# Minibinder design against a putative zinc ribbon protein

The target is a putative zinc ribbon domain-containing protein from Bacillota, and the sequence used here may be just one domain of it.

Target sequence: MPHKNCQSCGMPLVSREGHQGGTEVDGTRSTSYCKICYQNGKFTAPDMTLEQMREIVKQKLGEFGIPKFLRGLFTRNLHKLDRWTK

The binder is a helical miniprotein of 94 residues.

Starting sequence: KKLKKLSFKEKRKLVKKKLKKLADDPFVEALVDIFLDAVEDVLENDDNDEDEEIFDGARDFVKDDKFRRAVKKGPNPELLRMIKMIFEIYFLFQ

The target's site combines loops (Lys4, Asn5, Gly10 to Pro12, Val14 to Arg16, Gly65 to Pro67) with helical residues, including hydrophobic Phe64, Phe69, Leu70, Leu73 and Phe74 and basic Arg76 and Lys80. The starting binder meets it mainly with helices 2 and 5, the loop leading into each, and part of helix 3.

All structures and changes in binding described here are computed predictions, not measurements. Each variant is compared with the parent sequence, meaning the best design up to that point.

## D51E and N76M

Together, D51E and N76M are predicted to stabilize the complex. In the binder's loop before helix 5, Asn76 hydrogen bonds to the backbone of target Phe64, whereas Met76 makes nonpolar contact with that residue. Binder Leu31 also reaches target Phe64 now. Position 51, in helix 3, has no lasting contact as Asp or Glu. A flexible, greasy side chain beside an aromatic ring is the likelier explanation, though the replacements are not tested separately. Both enter the parent sequence.

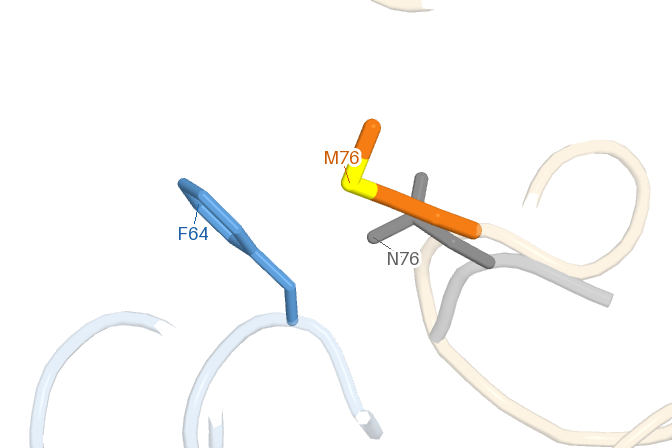
N76M beside target Phe64, with the old side chain in gray, the new one in orange and the target in blue. Only one of the repeated predictions is pictured each time, with dashes for its possible hydrogen bonds; only those that persist from model to model count as bonds in the text.

## L31K and M76S

Combining L31K with M76S brings a large predicted loss, and the parent sequence is kept. Binder Leu31, in helix 2, nestles among target Pro12, Phe64 and Phe74, while Met76 lies against target Phe64. The variant cannot be placed reliably on the target, so its contacts are unknown. Burying a lysine charge is probably costly, and serine offers little nonpolar surface, but their shares of the loss cannot be separated.

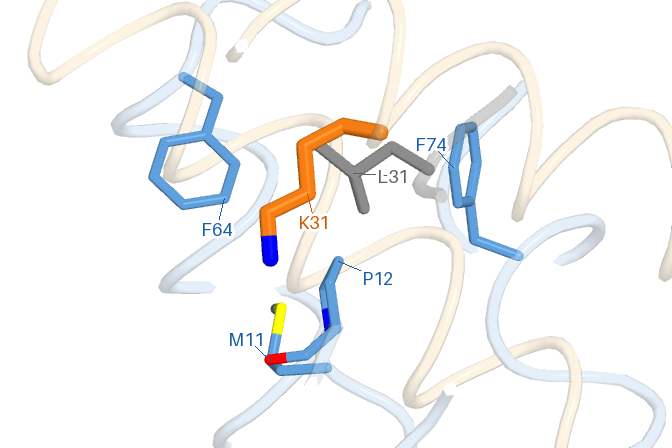
L31K, with the variant laid onto the earlier design's pose, near target Met11, Pro12, Phe64 and Phe74.

## E10K

E10K leaves computed binding about where it was. Position 10, in binder helix 1, has no persistent contact with the target under either charge. A salt bridge from binder Asp46 to target Arg76 disappears without evident cost. The replacement is not kept.

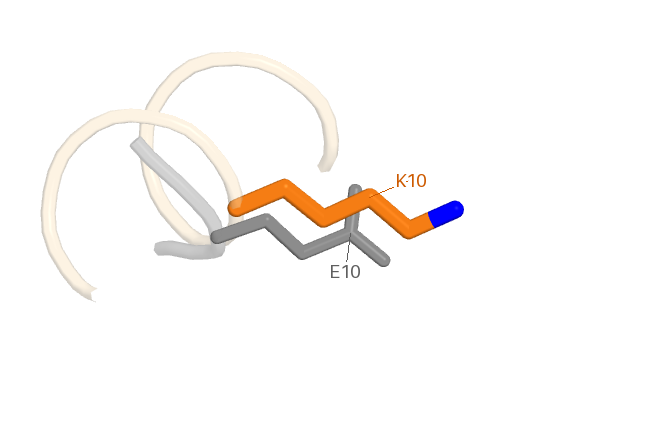
E10K, with no target residue near enough to draw.

## L31M

With L31M, the prediction is essentially unchanged. Binder Met31 keeps leucine's contacts with target Pro12 and Phe74 but gives up Phe64. Methionine is hydrophobic and of similar size, which probably lets it fill much the same space. The parent sequence retains leucine.

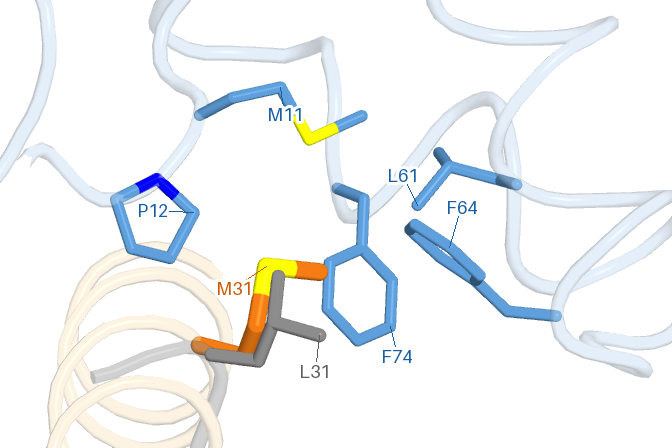
L31M among target Met11, Pro12, Leu61, Phe64 and Phe74.

## F35L and E50L

The variant with F35L and E50L comes out level in the prediction and is not carried forward. In binder helix 2, Phe35 spans target Leu70, Leu73 and Phe74, and the smaller leucine still reaches Leu73 and Phe74. In helix 3, Leu50 only grazes target Arg76, with which Glu50 forms a salt bridge. The bridge from binder Asp46 to that arginine also goes. These charge pairs seem dispensable here, perhaps because water competes for them.

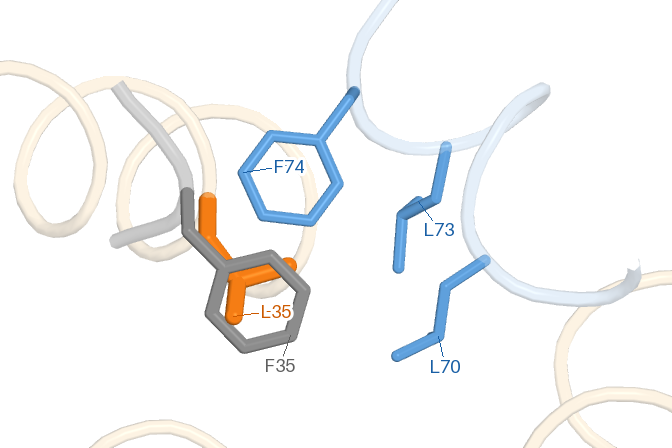
F35L facing target Leu70, Leu73 and Phe74.

## F67V and M76V

F67V with M76V is expected to reduce affinity, so neither is kept. Binder Val76 still touches target Phe64, as methionine does, but binder Leu31 loses its contact there. Position 67, in binder helix 4, stays clear of the target in both forms. The short valine may cover target Phe64 less well, or removing the ring at 67 may loosen the binder's own fold.

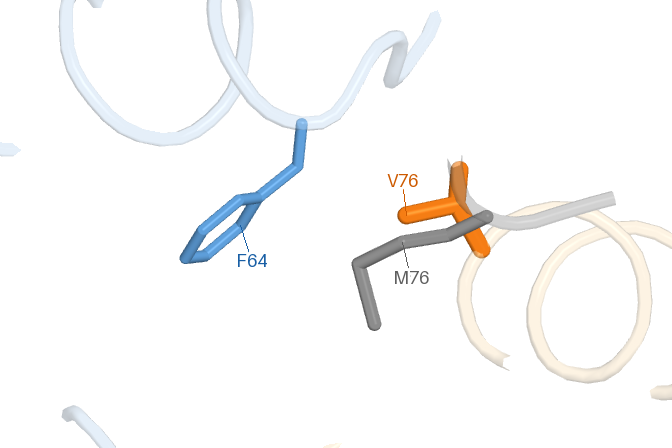
M76V next to target Phe64.

## G57Y and M76Y

Computed binding goes up when G57Y and M76Y are made together. Gly57, in binder helix 3, hardly reaches target Phe69, whereas Tyr57 lies against both Phe69 and Leu70. Binder Glu53 and Ile54 join it at target Phe69, and Tyr76 takes over methionine's contact with target Phe64. Salt bridges from binder Asp41 and Asp46 to target Arg76 are lost. The ring at 57 plausibly covers a hydrophobic patch that glycine leaves open, though this variant cannot divide the credit. Both tyrosines join the parent sequence.

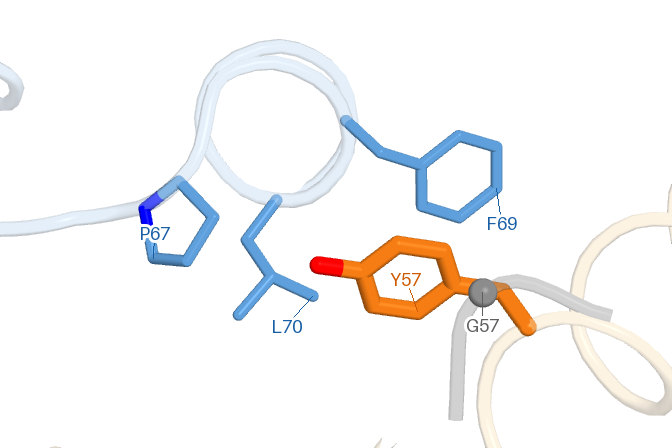
G57Y beside target Pro67, Phe69 and Leu70.

## Y57R

Y57R is predicted to destabilize the complex. Binder Arg57 still touches target Phe69 but not Leu70, and binder Glu53 and Ile54 come away from Phe69. New contacts from binder Phe61 to target Pro67 and Phe69 apparently do not compensate. In this setting a broad aromatic ring seems to suit the patch better than a flexible, charged chain. Tyrosine stays.

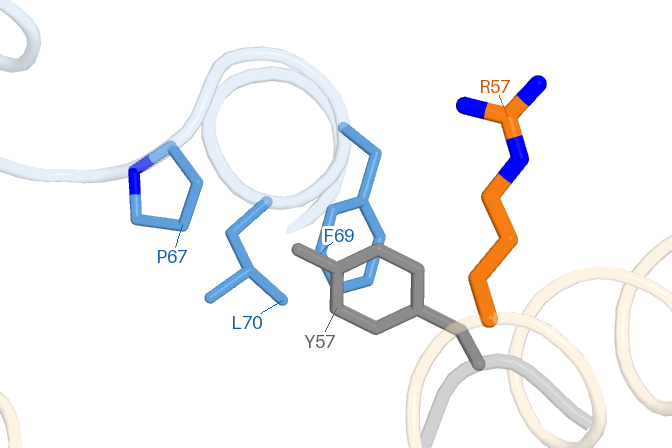
Y57R with target Pro67, Phe69 and Leu70.

## E53K and F87Y

With E53K and F87Y, computed binding goes down sharply, and the parent sequence stands. In binder helix 3, Glu53 rests against target Phe69, and in helix 5, Phe87 rests against target Leu70. Neither new residue holds a contact, and binder Phe35 also leaves target Leu73. The added hydroxyl at 87 may fit poorly in nonpolar surroundings, and lysine may be unwelcome near a basic target surface. Either could be the main cause.

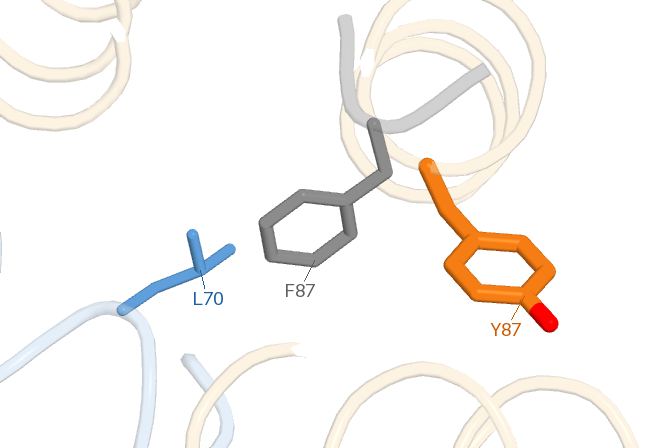
F87Y near target Leu70.

## A38G and Y57R

Pairing A38G with Y57R gives no clear predicted change, and the pair is not adopted. In binder helix 2, Ala38 touches target Arg76, while Gly38 only skims Leu73, Arg76 and Asn77. Binder Arg57 again reaches target Phe69 without Leu70. Since Y57R alone gives a predicted loss, glycine appears to offset it, perhaps by letting the helix settle differently. Binder Asp37 gains a backbone hydrogen bond to target Asn77, and Asp41 a salt bridge to target Arg76.

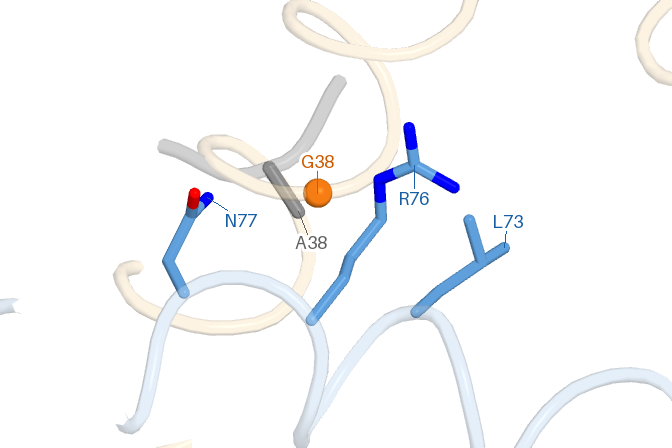
A38G opposite target Leu73, Arg76 and Asn77.

## L80K

L80K comes out behind in the prediction and is dropped. Leu80, in binder helix 5, only brushes target Gly65, Ile66 and Pro67, and lysine makes no lasting contact. However, its binder neighbors Leu79 and Ile83 both lose touch with target Phe74. Leucine may therefore matter mostly by holding this helix in position.

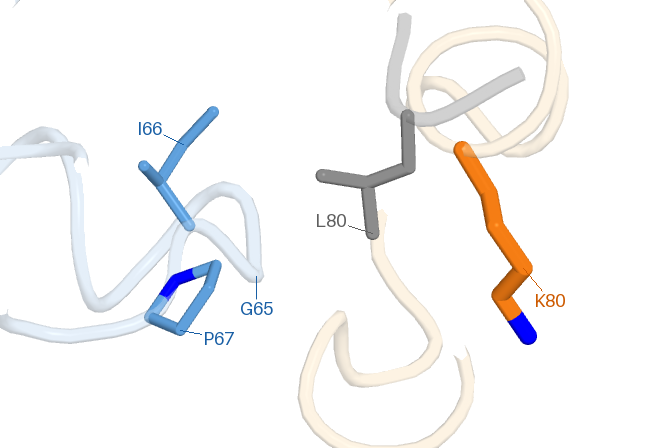
L80K by target Gly65, Ile66 and Pro67.

## L3Y

L3Y is expected to enhance affinity, and it becomes part of the parent sequence. Position 3 lies in the binder's N-terminal loop, where neither side chain has a stable contact with the target. The only change at the interface is that binder Pro26 leaves target Ser15. The contacts do not explain this predicted gain.

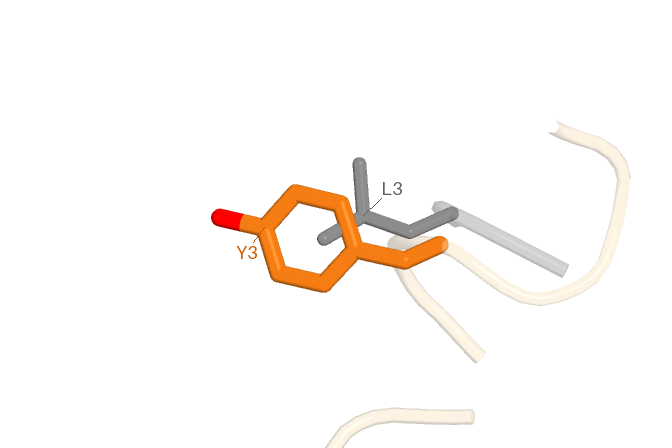
L3Y, with no target residue within drawing distance.

## Y57R with Tyr3 present

Made in the parent sequence that now carries Tyr3, Y57R again gives a predicted loss. As before, arginine keeps tyrosine's contact with target Phe69 but misses Leu70, and binder Glu53 and Ile54 withdraw from Phe69. The repeated pattern suggests that Tyr57 helps seat helix 3 on this patch, and it is retained.

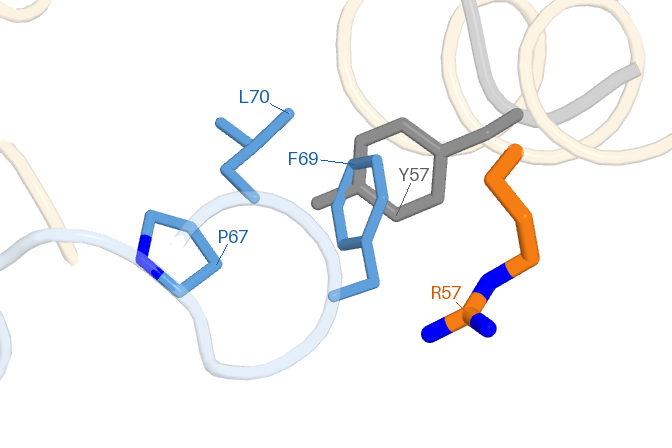
Y57R alongside target Pro67, Phe69 and Leu70.

## A38G and Y76M

A38G combined with Y76M is predicted to destabilize the complex, and neither is taken forward. In this parent sequence, binder Ala38 only skims target Leu73, Arg76 and Asn77, as does glycine. Binder Met76 contacts target Phe64 just as tyrosine does. The losses lie elsewhere: salt bridges from binder Asp25 to target Arg16 and from Asp41 to target Lys80, and the contact of Glu53 with target Phe69. Glycine may loosen helix 2, but its neutral result alongside Arg57 shows that any cost depends on context.

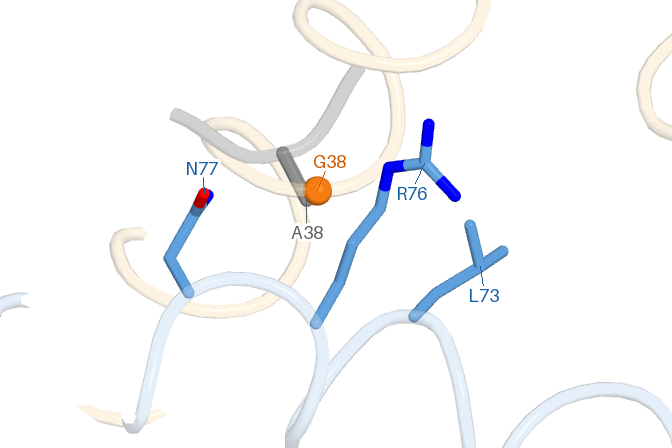
A38G near target Leu73, Arg76 and Asn77.

## A38G and I83L

Making A38G with I83L is expected to reduce affinity greatly, so the parent sequence is unchanged. Binder position 38 keeps its glancing contacts. In helix 5, Ile83 fits against target Leu70 and Phe74, whereas Leu83 only grazes Leu70. The salt bridge from binder Asp33 to target Lys4 is also lost. Isoleucine and leucine differ only in branching, so shape may matter at 83, although the glycine could share responsibility.

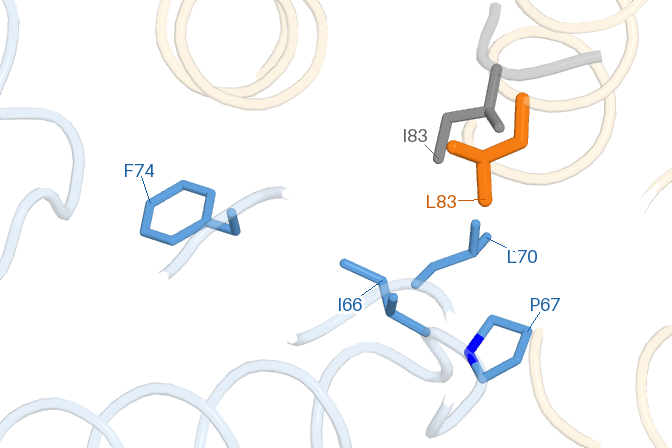
I83L among target Ile66, Pro67, Leu70 and Phe74.

## L14I

L14I makes no appreciable difference to predicted binding. Position 14, in binder helix 1, has no sustained contact with the target as either residue, and the interface stays the same. Leucine remains.

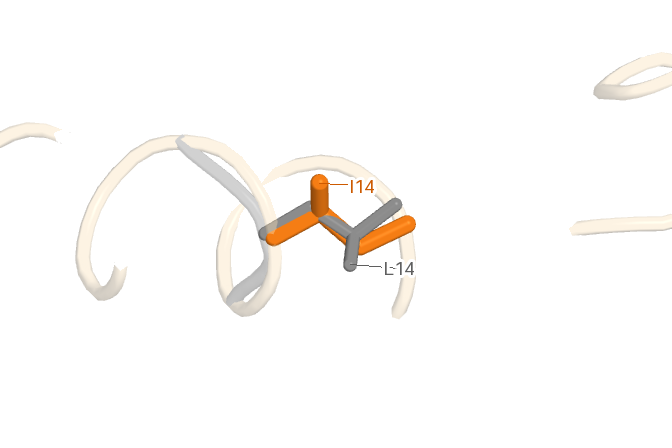
L14I, with no target residue close enough to show.

## Y76S

Computed binding goes down with Y76S. Binder Tyr76 lies against target Phe64, while the small, polar serine makes no persistent contact. This single replacement supports the inference that position 76 needs enough nonpolar bulk to cover the target's ring. The parent sequence keeps tyrosine.

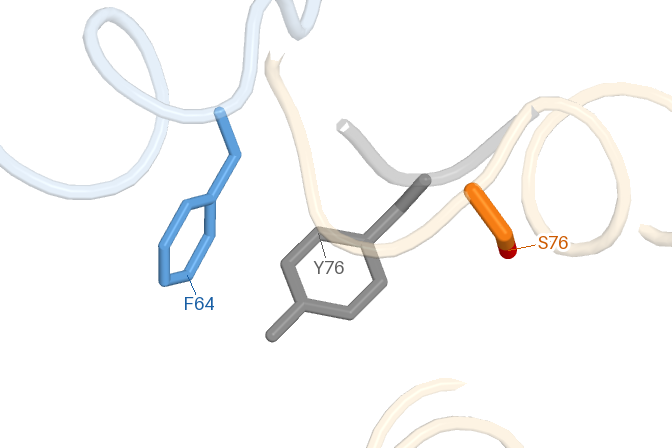
Y76S beside target Phe64.

## A23S and Y76M

A23S with Y76M finishes about even in the prediction and is not adopted. In binder helix 1, serine gives up alanine's faint contact with target Arg16, while neighboring Asp24 gains a salt bridge to it. Binder Met76 preserves the contact with target Phe64. Unless the serine masks a cost, methionine serves about as well as tyrosine here.

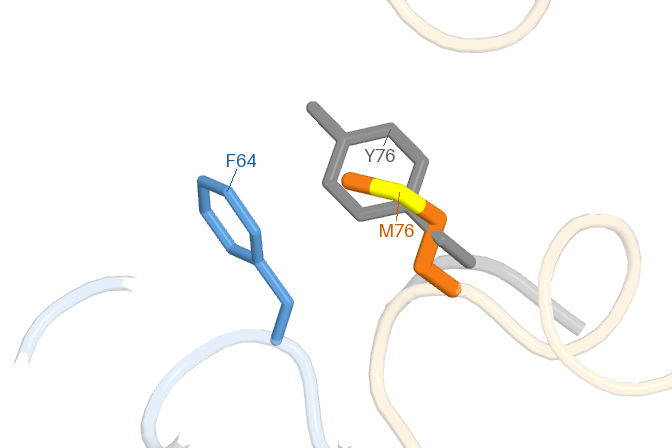
Y76M against target Phe64.

## The resulting design

The best design overall carries L3Y, D51E, G57Y and N76Y. It comes out far ahead of the starting sequence in the prediction, and its interface is modelled with confidence.

Final sequence: KKYKKLSFKEKRKLVKKKLKKLADDPFVEALVDIFLDAVEDVLENDDNDEEEEIFDYARDFVKDDKFRRAVKKGPYPELLRMIKMIFEIYFLFQ

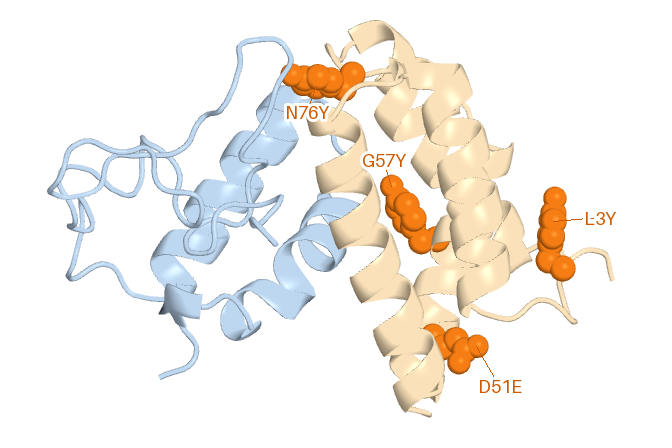
The whole final complex, with the target in pale blue, the binder in pale orange and side chains that differ from the start as orange spheres.

## What the target wants from a binder

The predictions favor close nonpolar coverage of target Phe64, Phe69, Leu70, Leu73 and Phe74. In binder helix 2, Leu31 and Phe35 provide this, with methionine tolerated at 31 and leucine apparently so at 35. Tyrosine is favored at binder position 57, over target Phe69 and Leu70, and a large side chain such as tyrosine or methionine at 76, against target Phe64. In helix 5, the predictions favor keeping Leu80, and probably Ile83 and Phe87, which are only changed in pairs with other positions.

Around this core, binder Asp25, Glu29, Asp33, Asp41 and Glu50 pair with the target's basic residues, although the bridges to target Arg76 appear expendable. Binder Tyr3 is favored for reasons the interface does not reveal.

The predictions argue against serine at binder position 76, lysine at 80 and arginine alone at 57. On the weaker evidence of paired replacements, they also discourage lysine at 31 or 53, valine at 67 or 76, leucine at 83 and tyrosine at 87. Glycine at 38 gives mixed results and never features in a predicted gain.